The target is invasion protein IalB from Acetobacter, or possibly one domain of it. Its site combines an N-terminal helix with a face of beta strands and their loops.

Target sequence: MTIFARILTHTADFLRHSGWTGMFLRNAPVFALCLVAHSAWAAPVSQSAEAPSSLSETYQDWQVSCVQPSGQNARHCNVSQQQMDNKSRQRVLAIELSPVGDKASGVLLMPFGLALEKGVQIKADNTNLDMSLQYRTCLPQGCIAPVVFDAGTLIALRKVPSLKIIAHAADGSQNPIFSVSLKGFGVALDRASSLIR

The starting design, a three-helix minibinder of 79 residues: SKEEEMAKYVKRKLKIIKKELEAELEKSKKSGNKRLFKKTEKALKFLNGIMSSKISDKQLIMYYKIFLIYLLTFFAGEQ

Predicted starting complex, target first:
Amino acid sequence: MTIFARILTHTADFLRHSGWTGMFLRNAPVFALCLVAHSAWAAPVSQSAEAPSSLSETYQDWQVSCVQPSGQNARHCNVSQQQMDNKSRQRVLAIELSPVGDKASGVLLMPFGLALEKGVQIKADNTNLDMSLQYRTCLPQGCIAPVVFDAGTLIALRKVPSLKIIAHAADGSQNPIFSVSLKGFGVALDRASSLIR
Amino acid sequence: SKEEEMAKYVKRKLKIIKKELEAELEKSKKSGNKRLFKKTEKALKFLNGIMSSKISDKQLIMYYKIFLIYLLTFFAGEQ
């Protein structure tokens, strides 16, 4: 068993264990009572330079999260979005990316109940983007597909309002399509790349 | 609390992953795979930094999430 396969298992287990649907967006239903709105995240910035630091910023529909452990020069950042499925039986889709040079790499977490052998397709309207991803591992709560967006793809994604993620239902019923907002994606990715340097 | 329980889970997982990365480091050293050895050293440095940081339970959970994506990104080419 490869180290990559072990890491995928730990990642899926964390997402399952964390109740990832509620970690970042759980507060959405309390819009009237808890105004922990998007504007609040733009203000709080700093921790001490000697202490470990963390940063969380929201750019429309995307979040930038960065950490720097104590006594280390390296900063590590993710750009992410999570979605609530409107169907009560469906799990939230998640995408977690890290900038790597002029690319972005990470994972797409898909809900259970999909045909694994058919993978996942990513498309965007008014582009020639047509990516096929393969699932690497599935736990009872969800399946992970590694994703790499090359530089050309990222240029295209900055010009469109959303992605379509096309899956295949395991029972042969109509294939689900997830719409992922790209509002704020380019700015979030630029911010994360800047913070890593 | 739920946050405390999650932080305890993360601490357990960090110990497990540390042992797995240490085993991978030894394996890459024996095989002479210098690229994998260097990647594994960097991953252990990040992990040890997390474990030695004086941070809140909420921060620990955030660090762990970012660490997992880092590991996936770094080791993607190893399979």
């Amino acid at each position: 068993m490869t180290i990559f396969a072990r890491i995928l298992t730990h990642t899926a287990d964390f997402l399952r264990h964390s109740g990832w649907t509620g970690m970042f967006l759980r507060n959405a239903p309390v819009f009237a009572l808890c105004l922990v709105a998007h504007s609040a995240w733009a203000a709080p910035v700093s921790q001490s330079a000697e202490a470990p630091s963390s940063l969380s910023e929201t750019y429309q529909d995307w979040q930038v999260s960065c950490v720097q452990p104590s006594g280390q020069n390296a900063r590590h950042c993710n750009v992410s979005q999570q979605q609530m499925d409107n169907k009560s039986r469906q799990r939230v889709l998640a995408i977690e990316l890290s900038p790597v040079g002029d690319k972005a790499s990470g994972v797409l977490l898909m809900p259970f109940g999909l045909a694994l052998e058919k993978g996942v397709q990513i498309k965007a309207d008014n582009t020639n983007l047509d990516m096929s991803l393969q699932y690497r591992t599935c736990l009872p709560q969800g399946c992970i597909a590694p994703v790499v967006f090359d530089a050309g793809t990222l240029i295209a994604l900055r010009k469109v309002p959303s992605l379509k993620i096309i899956a295949h239902a395991a029972d042969g019923s109509q294939n689900p399509i997830f719409s992922v907002s790209l509002k704020g994606f380019g700015v979030a990715l630029d911010r994360a790349s800047s913070l890593i340097r | 609390s739920k946050e405390e329980e999650m932080a305890k889970y993360v601490k357990r997982k960090l110990k497990i992953i540390k042992k797995e990365l240490e085993a991978e480091l030894e394996k890459s050293k024996k095989s002479g795979n210098k690229r994998l050895f260097k990647k594994t050293e960097k991953a252990l440095k990040f992990l040890n930094g997390i474990m030695s940081s004086k941070i809140s339970d909420k921060q620990l959970i955030m660090y762990y999430k970012i660490f997992l994506i880092y590991l996936l990104t770094f080791f993607a080419g190893e399979q």

All structures and binding effects here are a model's predictions, not measurements. Each round makes swaps in the parent, the best binder so far.

## Round 1

Problem: Which way does predicted affinity move with Gly77 to Asp and Glu78 to Phe?

Solution: Sharply upward; this becomes the parent. Neither old residue, in the binder's tail, holds a steady contact. Asp77 now forms a salt bridge with target Lys103, while Phe78 only grazes target Thr2 and Phe4. Binder Ile69 and Tyr70 also gain packing against the strands. Neither swap can take sole credit.

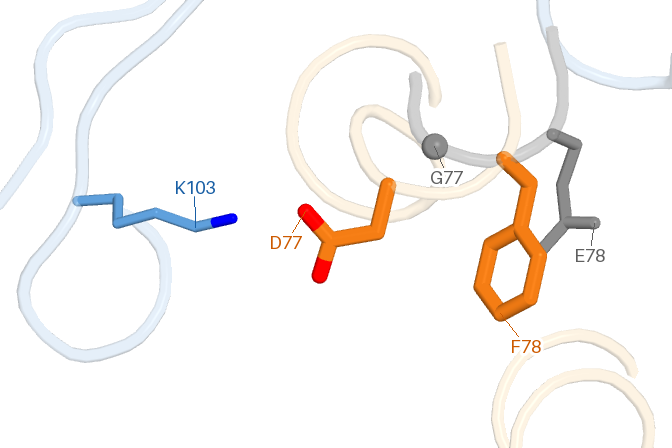
Gly77 to Asp and Glu78 to Phe with target Lys103: old side chains gray, new ones orange, target residues blue. The close-ups each come from a single predicted structure, whose polar contacts are dashed; some don't hold up in repeat predictions, and the text doesn't count them.

## Round 2

Problem: With Gly49 to Thr, Ile66 to Leu and Ile69 to His, is modelled binding stronger or weaker?

Solution: Much weaker; the parent stays. The variant cannot be placed reliably. In the parent, Gly49 of helix 2 skims the target, while helix 3's Ile66 and Ile69 press against target strand residues including Val67, Asn78 and Leu97. Reshaping that nonpolar surface and adding polarity may spoil the fit.

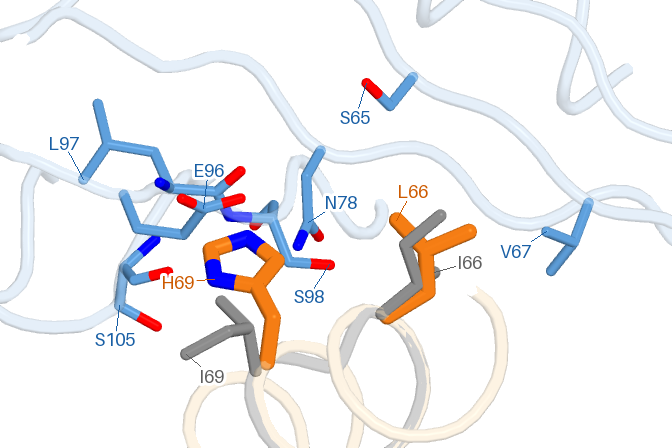
Ile66 to Leu and Ile69 to His, laid onto the parent's pose, with target Val67, Asn78 and Leu97.

## Round 3

Problem: In which direction do Glu20 to Tyr, Glu24 to Ala and Ile50 to Asn push predicted binding?

Solution: Far downward, so the swaps are dropped. No dependable pose emerges. The parent's Glu20, on helix 1, pairs with target Arg6 and hydrogen-bonds to target His10; tyrosine cannot supply that charge. Shortening Glu24 beside target Ile3, or making helix 2's Ile50 polar, may also hurt.

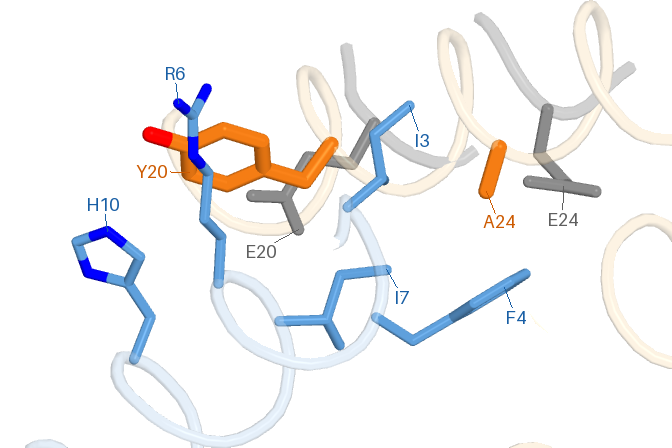
Glu20 to Tyr and Glu24 to Ala with target Ile3, Arg6 and His10.

## Round 4

Problem: Where does computed affinity move with Ile50 to Leu, Leu68 to Thr and Phe74 to Trp?

Solution: Steeply downward; the parent stands. The new contacts are uncertain. On helix 3, Leu68 normally lies against target His10 and Phe14, and Phe74 against target Val100. Threonine may be too small and polar, or tryptophan too bulky; position 50 could contribute too.

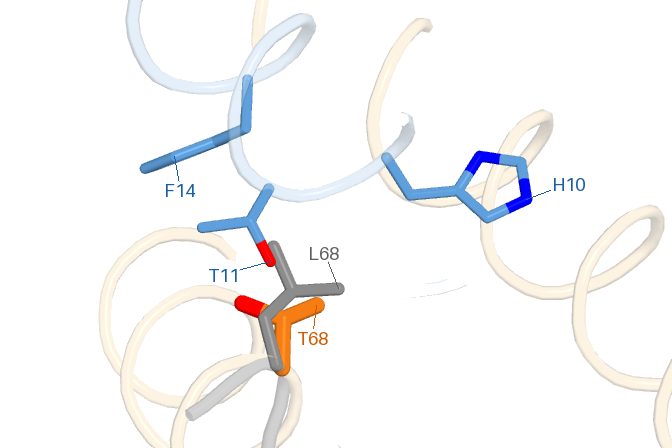
Leu68 to Thr with target His10, Thr11 and Phe14.

## Round 5

Problem: Pick the word for predicted binding after Tyr63 to Met and Thr73 to Ala: stronger or weaker?

Solution: Weaker, by a lot; the parent remains. In helix 3, Met63 keeps contact with target Val67 and Pro69 but loses tyrosine's hydrogen bonds to the target backbone at Ser53 and Gln68. Ala73 likewise gives up bonds to target Ser98 and Ser105. This round alone cannot separate the two losses.

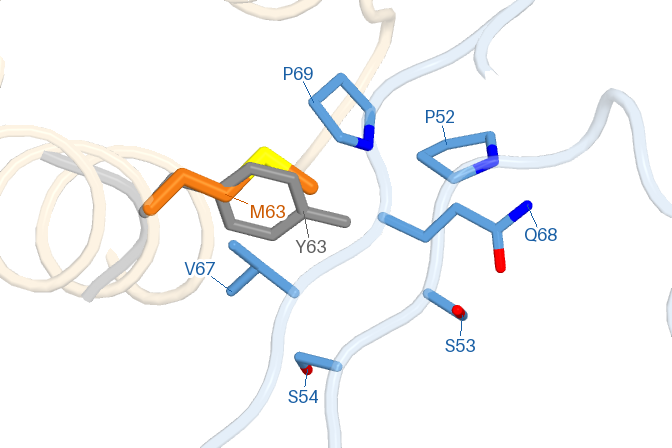
Tyr63 to Met with target Ser53, Val67, Gln68 and Pro69.

## Round 6

Problem: Which way do Phe46 to Tyr and Lys65 to Tyr push modelled binding?

Solution: Strongly downward; neither is kept. The variant's placement is unreliable. In the parent, helix 2's Phe46 nestles against target Val67, Pro69 and His76, and helix 3's Lys65 forms a salt bridge with target Glu96. Tyrosine may fit poorly in either spot.

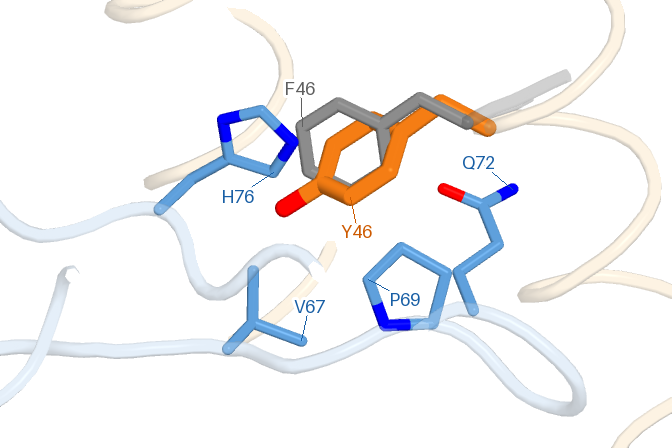
Phe46 to Tyr with target Val67, Pro69 and His76.

## Round 7

Problem: Which direction does expected affinity move with Gln59 to Glu and Thr73 to Ala?

Solution: Upward, giving a new parent. Early in helix 3, Gln59 hardly reaches target Ser54, whereas Glu59 hydrogen-bonds to it, a carboxylate being a good acceptor for a hydroxyl. Ala73 loses threonine's hydrogen bonds but still fits against target Ser98, Val100 and Ser105. Its acceptance here suggests that losing Tyr63 drives the drop in round 5.

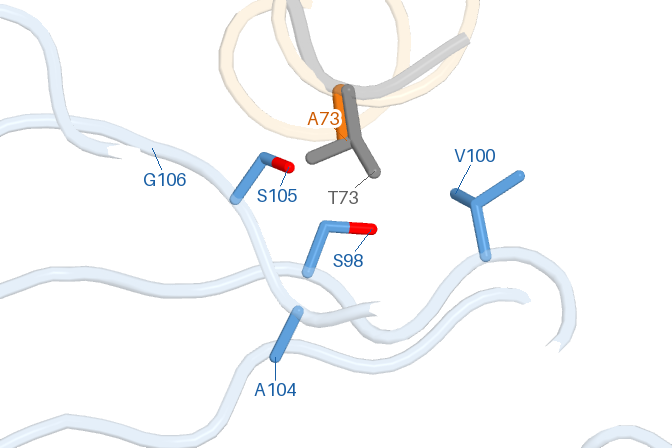
Thr73 to Ala with target Ser98, Val100 and Ser105.

## Round 8

Problem: Is predicted binding stronger or weaker with Lys13 to Tyr and Tyr70 to His?

Solution: Far weaker; the parent is retained. On helix 1, Tyr13 hydrogen-bonds to target Asp13 but loses lysine's salt bridge there and its hydrogen bond to target His10. On helix 3, His70 trades packing against target His76 and Val100 for a bond to target Ser98. The new bonds apparently fail to compensate.

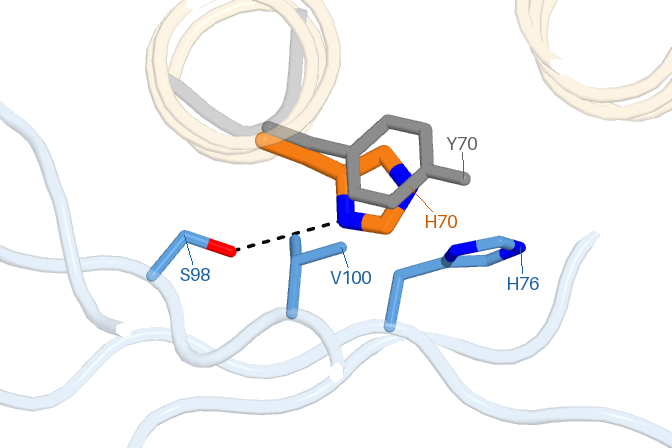
Tyr70 to His with target His76, Ser98 and Val100.

## Round 9

Problem: In which direction do Met62 to Lys, Lys65 to His and Phe74 to Ala push computed binding?

Solution: Upward; all three helix 3 swaps carry forward. Lys62 keeps methionine's packing against target Ser54 and Val67, and its amine adds hydrogen bonds to the target's Ser56 and Leu55 backbone. His65 replaces the salt bridge to target Glu96 with a hydrogen bond and reaches target Met23. Ala74 nearly lets go of target Val100. The added contacts plausibly help, though no swap is isolated.

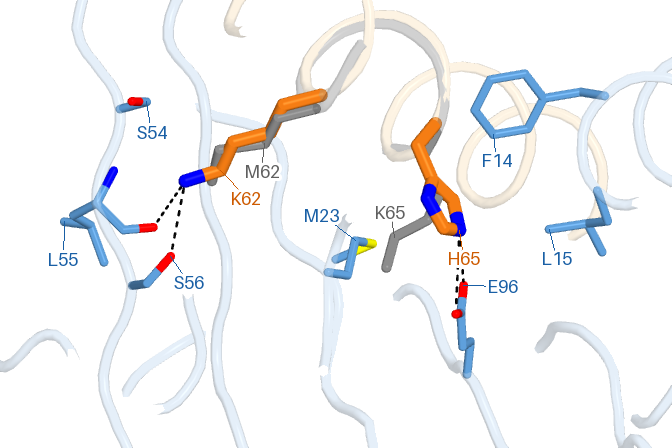
Met62 to Lys and Lys65 to His with target Met23, Leu55, Ser56 and Glu96.

## Round 10

Problem: Which way does predicted affinity move with Ile69 to Met and Ala73 to Thr?

Solution: Far downward; the parent stays. Met69 leaves isoleucine's target partners, Asn78, Leu97 and Ser98, for Glu96 and Val107. Thr73 lacks alanine's contact with target Ser98. Longer or bulkier side chains may keep helix 3 from seating on the strands.

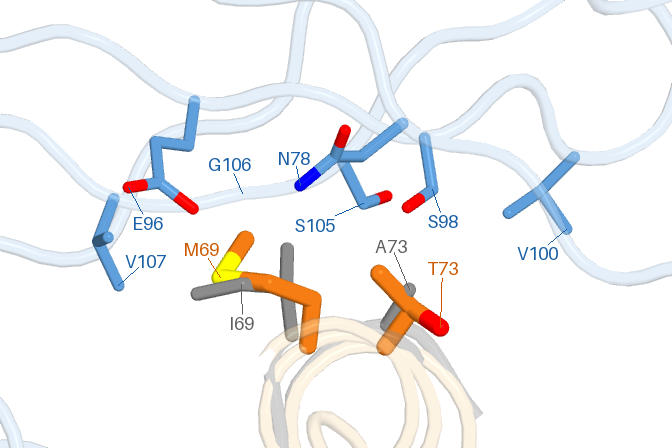
Ile69 to Met and Ala73 to Thr with target Asn78, Glu96, Ser98 and Val107.

## Round 11

Problem: Choose a word for modelled binding with Leu21 to Ile and Phe46 to Tyr: stronger or weaker?

Solution: Neither; about equal, so the parent is unchanged. Position 21, on helix 1, loses only a faint touch on target Ile3. Tyr46 retains target Pro69 and His76 while losing Val67. This tolerance points to Tyr65 as the likelier trouble in round 6, although the parents differ.

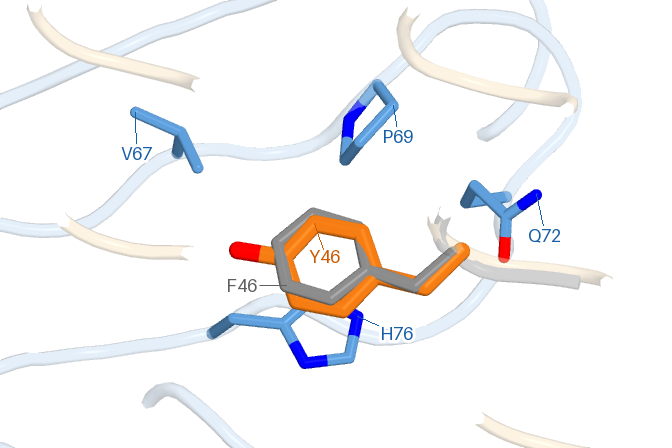
Phe46 to Tyr with target Val67, Pro69, Gln72 and His76.

## Round 12

Problem: Where do Lys62 to Arg and Ala73 to Val push expected binding?

Solution: Downward; both are discarded. Arg62 hydrogen-bonds to target Ser54, Ser65 and nearby backbone, but loses lysine's packing and its bond to target Ser56. Val73 keeps target Ser105 while losing Ser98 and Val100. Extra bulk at either position may disturb the close fit.

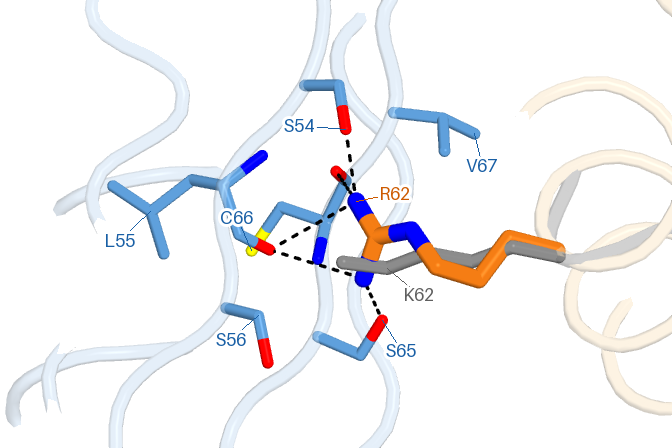
Lys62 to Arg with target Ser54, Ser56, Ser65 and Val67.

## Round 13

Problem: Which direction does computed affinity move with Ile17 to Thr, Ala74 to Glu and Asp77 to Pro?

Solution: Sharply downward; the parent holds. On helix 1, Thr17 loses most of isoleucine's contact with target His10. Glu74 brings a charge against the target's nonpolar Val100, and Pro77 exchanges the salt bridge to target Lys103 for contact with target Phe4. Any of these could contribute.

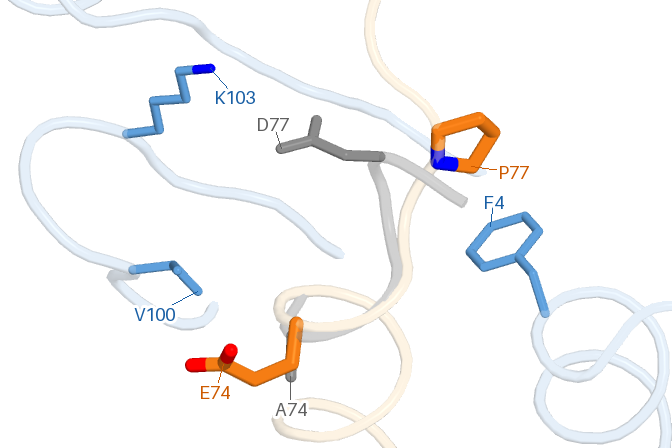
Ala74 to Glu and Asp77 to Pro with target Phe4, Val100 and Lys103.

## Round 14

Problem: With Phe75 to Leu and Asp77 to Glu, is predicted binding stronger or weaker?

Solution: About equal, and the parent stays. Leu75, late in helix 3, keeps target Ile3 but loses Ile7, and Glu77 has no steady partner. The bridge to target Lys103 thus seems dispensable, unless new contacts offset its loss, such as binder Gln79's backbone hydrogen bond to target Thr2.

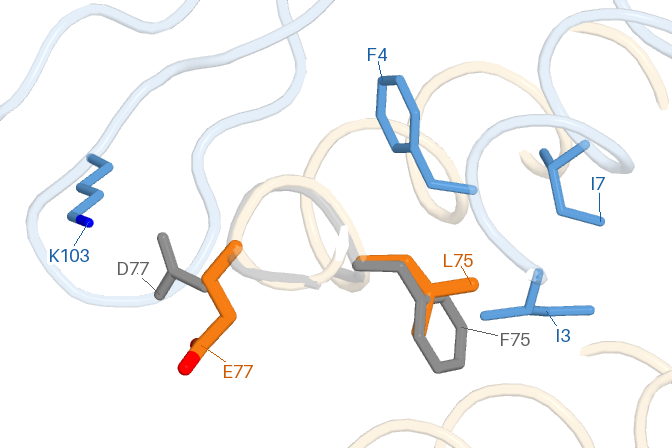
Phe75 to Leu and Asp77 to Glu with target Ile3, Ile7 and Lys103.

## Round 15

Problem: In which direction do Ile55 to Ser and Leu72 to Pro push modelled binding?

Solution: Steeply downward; neither is adopted. Ser55, in a binder loop, loses isoleucine's contact with target Pro52. Pro72 still meets target Phe4, Ile7 and Leu8, though no longer Thr11. Proline lacks the backbone hydrogen that helices rely on, so it may distort helix 3. Binder Glu20 also loses its salt bridge to target Arg6.

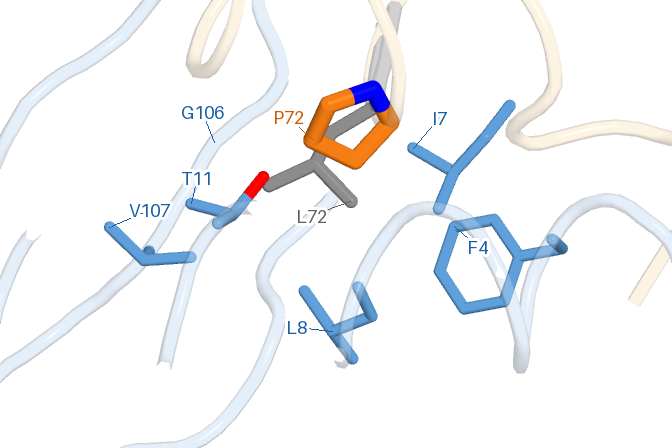
Leu72 to Pro with target Phe4, Ile7, Leu8 and Thr11.

## The resulting design

The best design overall comes from round 9: SKEEEMAKYVKRKLKIIKKELEAELEKSKKSGNKRLFKKTEKALKFLNGIMSSKISDKELIKYYHIFLIYLLAAFADFQ

It carries Gln59 to Glu, Met62 to Lys, Lys65 to His, Thr73 to Ala, Phe74 to Ala, Gly77 to Asp and Glu78 to Phe. It is predicted to bind far better than the start, with a confidently modelled interface.

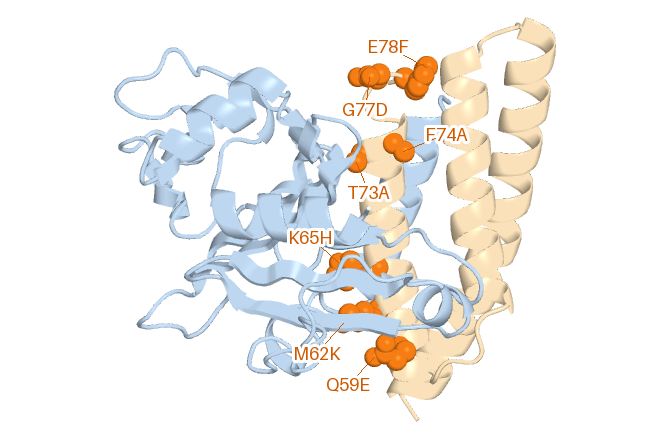
The final complex, target pale blue and binder pale orange, with side chains changed from the start as orange spheres.

The predictions favor an interface carried by binder helix 3, though grouped swaps make each preference an inference. Against the target's strands, they favor nonpolar Ile66 and Ile69, aromatic Tyr70, a small Ala73, and Tyr63 with its backbone-binding hydroxyl. Against the target's helix, they favor Leu68 and Leu72. Binder Glu59, Lys62 and His65 supply hydrogen bonds to target Ser54, Ser56 and Glu96 respectively, while helix 1's Lys13 and Glu20 complement the charges of target Asp13 and Arg6.

Conservative swaps appear tolerated at binder positions 21, 46, 75 and 77. The predictions argue against removing helix 1's charge pairs, making nonpolar contacts polar or charged, enlarging the residues seated on the strands, and putting proline into helix 3.